# Reshaping a nanobody's interface with a helix-turn-helix regulator

The target is a helix-turn-helix transcriptional regulator from Streptosporangiales.

Target sequence: MRLLPHPATEDIELTEVLRALADPIRLKIVARLATVGEMTCGEATDHLGVHKSTASHHHRALREAGVVYTKQEGRLKYISLRRYDLDARFPGLLDSVITASGDHPADATSGPRPPDATSGDHQAVAASGERGRD

Starting nanobody, numbered sequentially rather than by an antibody scheme: EVQLLESGGGEVQPGGSLRLSCAASGFTISTDDVSWYRQAPGKQREWVSVINSAGRIDYAESVKGRFTISRDNAKNTLYLQMSSLRAEDTAVYYCAKLEPLRPYPPAKYWGQGTLVTVKP

All structures and binding outcomes here are computed predictions, and none comes from an assay.

## CDR2 at target Arg32 and CDR3 at target Tyr69

Tyr59→His + Leu98→Pro in the binder is expected to lower affinity sharply relative to the starting design, which remains the reference. In CDR2, the backbone of Tyr59 hydrogen-bonds to target Arg32, while Leu98 in CDR3 only grazes target Gly37. The candidate has no reliable docked position. Proline may distort the base of CDR3, but either substitution could be responsible.

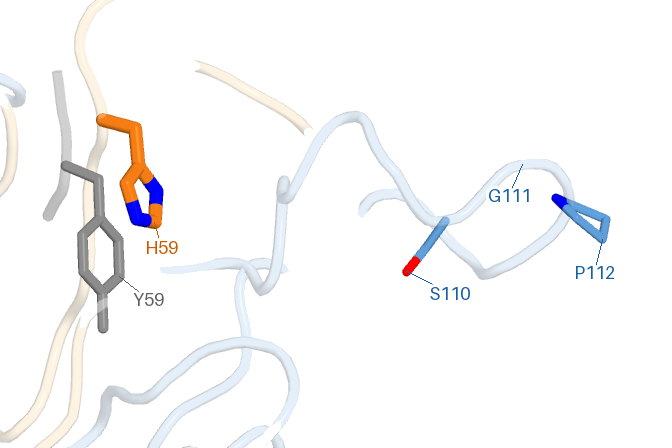
Tyr59→His is shown with target Ser110, Gly111 and Pro112, with the old side chain gray, the new one orange and target residues blue. In every panel, a dashed line is a polar contact in that particular model; the text goes by what most predictions agree on, which may be fewer bonds.

For Arg102→Asn + Tyr104→Trp, predicted binding worsens greatly. In the reference's CDR3, Arg102 brushes target Tyr84, and Tyr104 rests against target Leu3 and Tyr69. The larger tryptophan ring may not fit there, though the candidate's placement is too uncertain to show this.

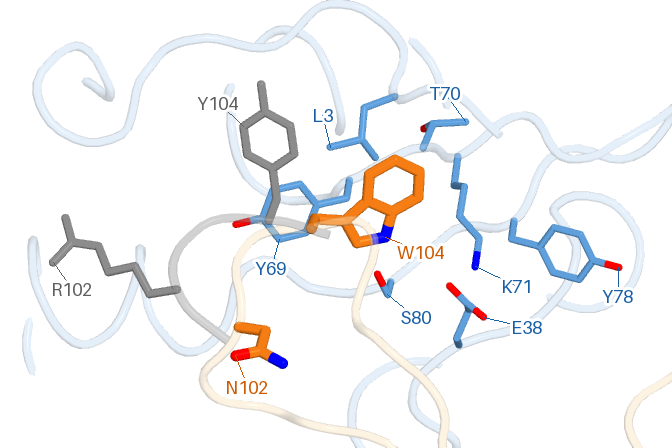
Tyr104→Trp and Arg102→Asn are laid onto the earlier design's pose, with target residues including Leu3, Tyr69 and Lys71.

Computed affinity following Asp58→Glu + Pro105→Val turns out much lower. Binder Asp58 forms a salt bridge with Arg32 on a target helix, whereas Pro105 has no lasting contact in this reference. Glutamate keeps the charge but reaches farther, and valine frees a backbone that proline restrains. Without a dependable model of the complex, the cause stays open.

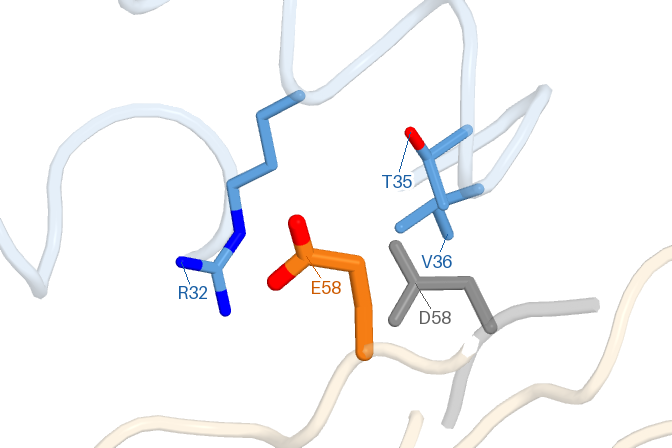
Asp58→Glu is shown with target Arg32, Thr35 and Val36.

With Arg102→Met + Pro103→Gly + Tyr104→Gly, the modelled complex seems far more tightly bound, and this candidate becomes the reference. Met102 packs against target Tyr84, Gly103 lightly touches target Tyr69 and Asp85, and Gly104 trades the old ring's packing for a backbone hydrogen bond to Tyr69.

As the binder shifts, its Pro105 settles against target Leu3, Tyr69 and Lys71, and its Glu46 no longer sits near the like charge of target Glu43. The flexible glycines plausibly let CDR3 lie against the target strand carrying Tyr69, although no substitution can take the credit alone.

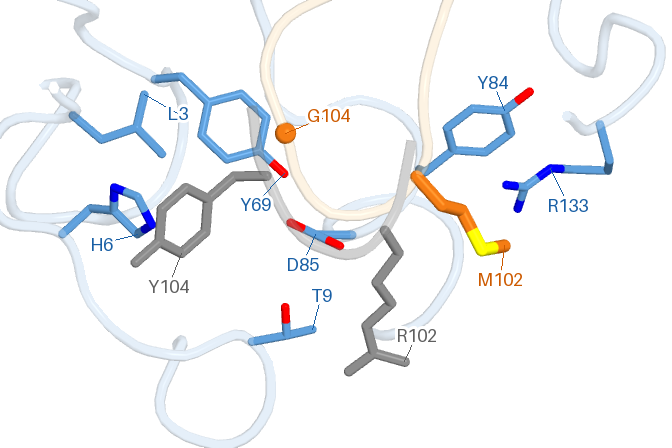
Tyr104→Gly and Arg102→Met are shown with target residues including Leu3, Tyr69, Tyr84 and Asp85.

## Around target Thr35, Glu38 and Tyr84

Ser53→Val + Arg56→Glu + Pro106→Ile is expected to lower affinity steeply. In the reference, Ser53 makes no consistent contact and Arg56 just reaches target Thr35, but Pro106 lies against target Glu38 and Ser80. Losing that rigid, well-seated ring is a reasonable suspect, though the candidate cannot be placed reliably enough to tell.

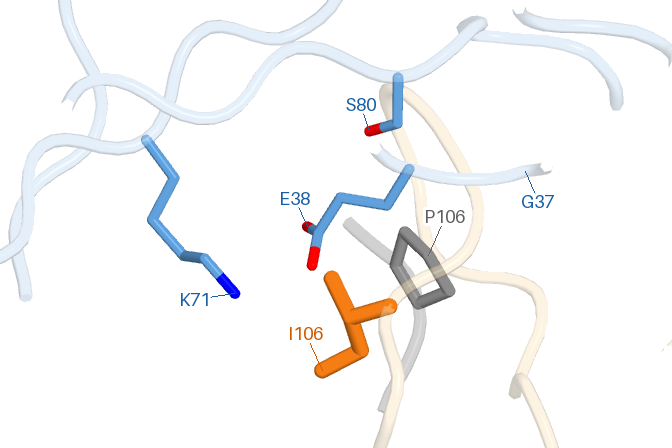
Pro106→Ile is laid onto the earlier design's pose, with target Gly37, Glu38, Lys71 and Ser80.

For Thr31→Leu + Arg56→Gly, predicted binding holds at about the same level, and the reference is kept. Binder position 31, in CDR1, has no steady partner with either side chain, and Gly56 skims target Thr35 as arginine does. The binder adopts a different pose, yet neither original side chain appears essential.

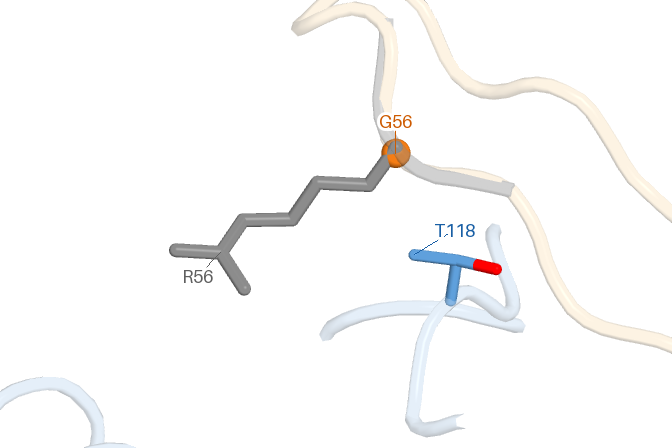
Arg56→Gly is shown with target Thr118, the old binder laid onto the new pose.

Computed affinity following Met102→Arg + Ala107→Thr turns out higher, and both substitutions pass into a new reference. The restored Arg102 packs against target Tyr84 as methionine does; arginine's long chain and flat, charged tip generally suit an aromatic neighbour. Binder position 107 has no stable contact before or after. The pose shifts, but the contacts do not explain the gain.

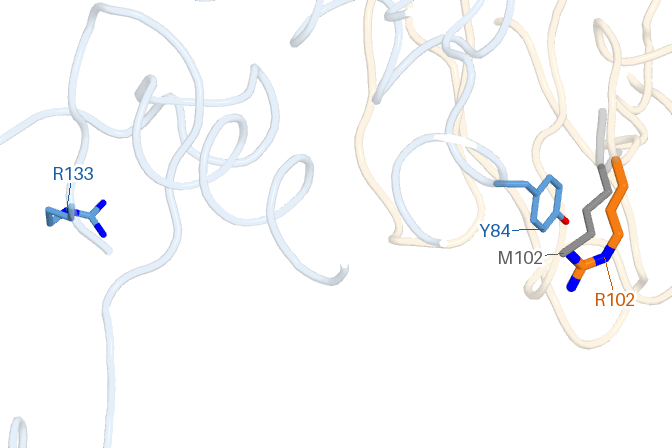
Met102→Arg is shown with target Tyr84 and Arg133.

## CDR3 along the target's strands and loops

With Gly104→Val + Pro105→Gln, the modelled complex seems far more loosely bound. Val104 leans on target Leu3 and Tyr69 but lacks the backbone hydrogen bond. Gln105 meets target Met1 instead of occupying proline's seat among Leu3, Tyr69 and Lys71.

The binder also moves, separating its Leu98 from target Gly37 and its Pro106 from target Ser80. A new backbone hydrogen bond between binder Glu61 and target Asp46 apparently cannot make up for the unseated loop.

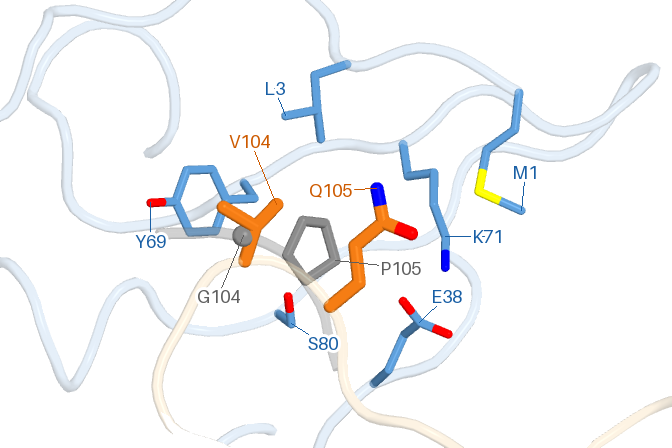
Pro105→Gln and Gly104→Val are shown with target residues including Met1, Leu3, Tyr69 and Lys71.

Gly103→Phe + Pro105→Met in the binder is expected to lower affinity substantially. Despite its size, Phe103 only grazes target Tyr69, while Met105 keeps target Leu3 and Lys71 but loses Tyr69. In the shifted pose, binder Glu61 again gains its bond to target Asp46, and the unchanged Gly104 loses its bond to Tyr69. A backbone contact can thus depend on the residues around it.

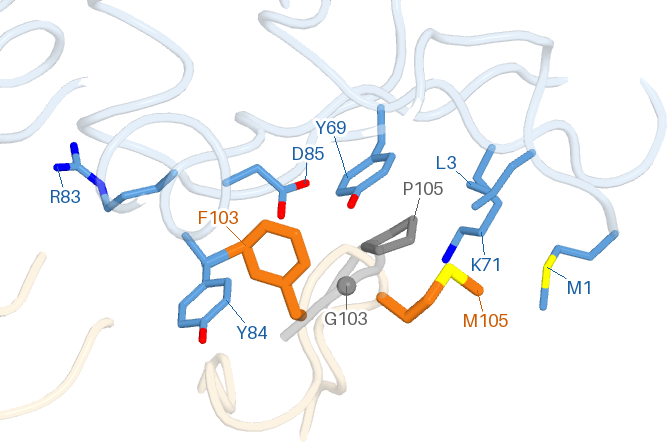
Pro105→Met and Gly103→Phe are shown with target residues including Leu3, Tyr69, Lys71 and Tyr84.

For Gly104→Asn + Lys108→Tyr, predicted binding worsens. Although the pose shifts, Asn104 preserves the backbone hydrogen bond to target Tyr69, and binder Gly103 adds its own. Tyr108 packs against target Glu38 and hydrogen-bonds to it, but gives up lysine's salt bridge. The lost charge pairing is the likelier cost, though the substitutions are not tested separately.

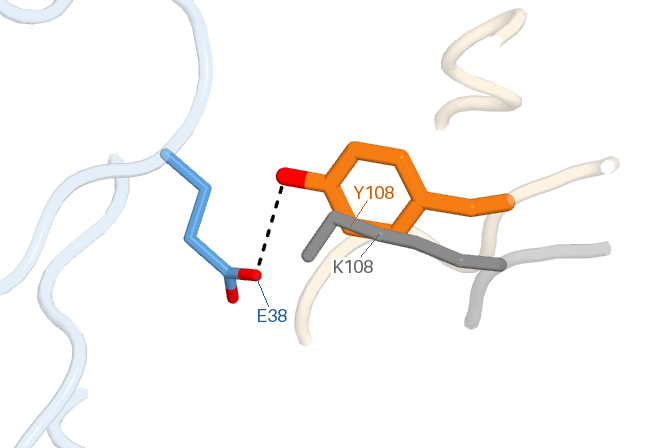
Lys108→Tyr is shown with target Glu38.

## The target's helical face and the neighbouring CDR3 site

Computed affinity following Val50→Tyr + Arg56→Tyr + Arg102→Trp turns out far lower. In the reference, the compact Val50 fits against Thr35 and Val36 on the target helix, Arg56 brushes Thr35, and Arg102 lies on target Tyr84. No trustworthy arrangement emerges for the candidate. Crowding by tyrosine at position 50 is one possible reason, but the other new rings may contribute.

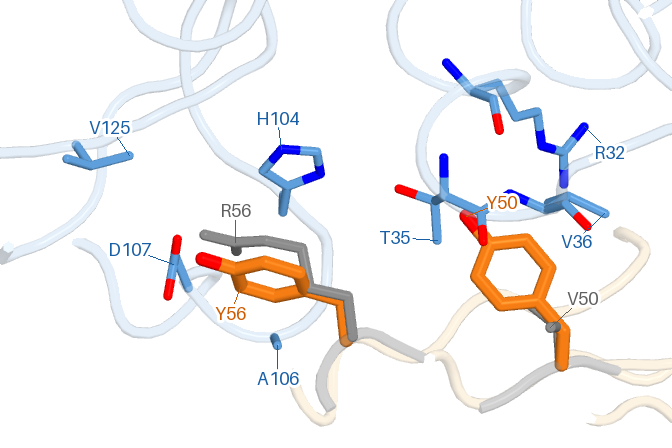
Arg56→Tyr and Val50→Tyr are laid onto the earlier design's pose, with target residues including Arg32, Thr35 and Val36.

With Gly55→Asn + Gly104→Met, the modelled complex seems about as tightly bound, so the reference stands. Binder position 55 still has no persistent contact. Met104 retains the backbone hydrogen bond to target Tyr69, and Gly103 also bonds to that residue. Position 104 therefore need not be glycine, and what seems to matter is whether its backbone can still reach Tyr69.

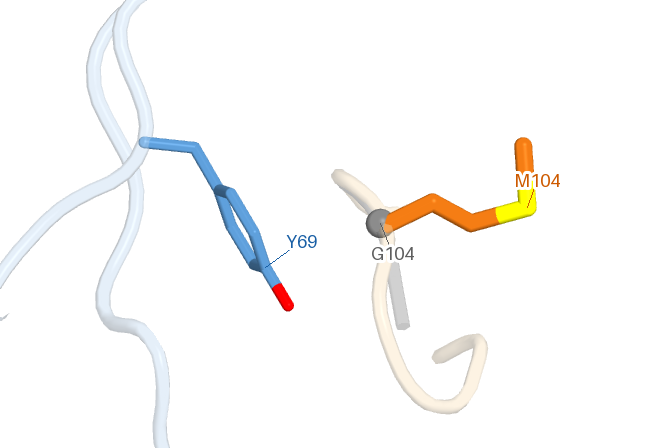
Gly104→Met is shown with target Tyr69.

Arg56→Ile + Gly103→Trp + Pro106→Tyr is expected to lower affinity by a wide margin. Ile56 makes fuller contact with target Thr35, and Tyr106 adds target Gly37 to proline's partners, Glu38 and Ser80. Trp103, like glycine, only skims target Tyr69. Meanwhile the binder shifts and Gly104 loses its hydrogen bond to Tyr69, suggesting that extra packing is a poor exchange for the loop's backbone fit.

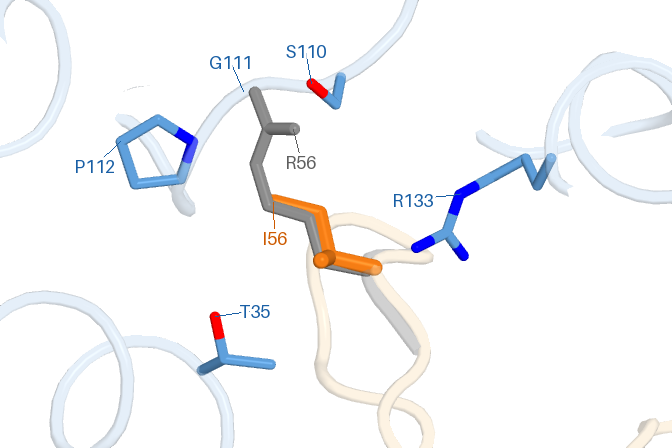
Arg56→Ile is shown with target residues including Thr35, Ser110 and Pro112, the old binder laid onto the new pose.

For Asp58→Glu + Gly103→Met + Pro106→Glu, predicted binding worsens severely. Glu58 keeps the salt bridge to target Arg32 and adds packing against Thr35 and Val36, while Met103 remains at the fringe of target Tyr69. Glu106 replaces proline's packing with a hydrogen bond to the backbone of target Glu38.

As the pose moves, binder Asn52 loses its hydrogen bond to the backbone of target Thr35, and Leu98 leaves target Gly37. The longer acid at 58, the altered CDR3 or both may displace the binder.

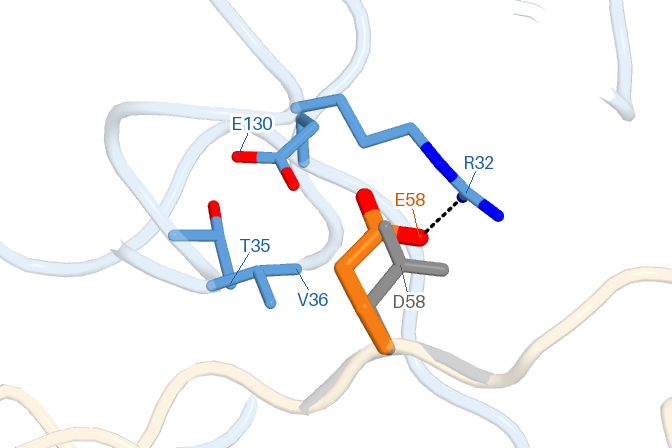
Asp58→Glu is shown with target Arg32, Thr35, Val36 and Glu130, the old binder laid onto the new pose.

Computed affinity following Arg56→His + Tyr59→Glu + Pro106→Ala turns out much lower. His56 keeps a glancing contact with target Thr35, and Glu59 keeps the backbone hydrogen bond to target Arg32. In the shifted pose, Ala106 forms a backbone hydrogen bond to target Lys71 but lacks proline's packing against Glu38 and Ser80. This points toward position 106, without ruling out a role for the CDR2 substitutions.

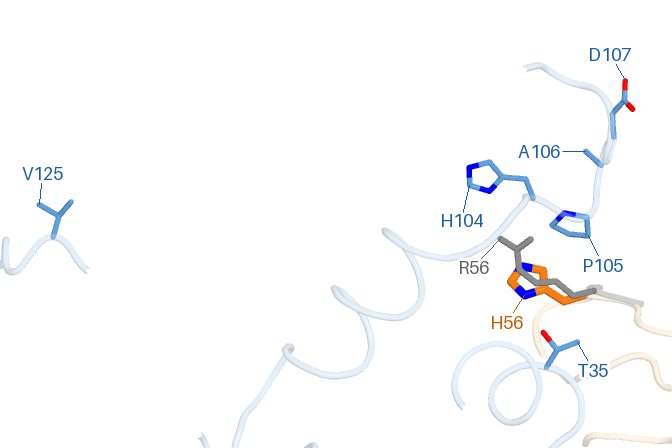
Arg56→His is shown with target residues including Thr35, His104 and Asp107.

## The whole interface

The best design by prediction is the reference established by Met102→Arg + Ala107→Thr. It differs from the start by Pro103→Gly + Tyr104→Gly + Ala107→Thr and is expected to bind far more tightly.

Final sequence: EVQLLESGGGEVQPGGSLRLSCAASGFTISTDDVSWYRQAPGKQREWVSVINSAGRIDYAESVKGRFTISRDNAKNTLYLQMSSLRAEDTAVYYCAKLEPLRGGPPTKYWGQGTLVTVKP

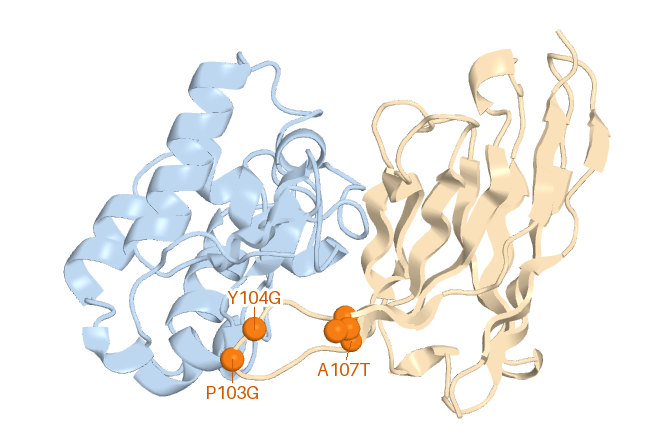
The whole final complex is shown with the target pale blue, the binder pale orange and the side chains that differ from the start as orange spheres.

On the target's helical face, the predictions favor keeping a compact hydrophobic Val50 against Thr35 and Val36, a polar Asn52 bonded to the Thr35 backbone, and a short, acidic Asp58 paired with Arg32, which the backbone of binder Tyr59 also engages. In the binder's framework, Trp47 covers target Arg32, Val36 and Met39, and Gln44 meets target Leu76. Positions 44, 47 and 52 are never varied, so their roles rest on modelled contacts alone.

In CDR3, the predictions favor a long side chain such as Arg102 on target Tyr84, a flexible Gly103, and a residue at 104, such as glycine or methionine, whose backbone can bond to target Tyr69. They also favor rigid prolines at 105, against target Leu3, Tyr69 and Lys71, and at 106, against target Glu38 and Ser80. Leu98 on target Gly37 and a positive Lys108 opposite target Glu38 complete the loop's contacts.

Binder positions 31, 55 and 56 appear to tolerate some change. Since every candidate combines substitutions, the warnings are inferences: avoid bulk at 50 or 103, replacing either proline, removing the charge at 108, and gaining side-chain packing at the expense of the backbone bond to target Tyr69.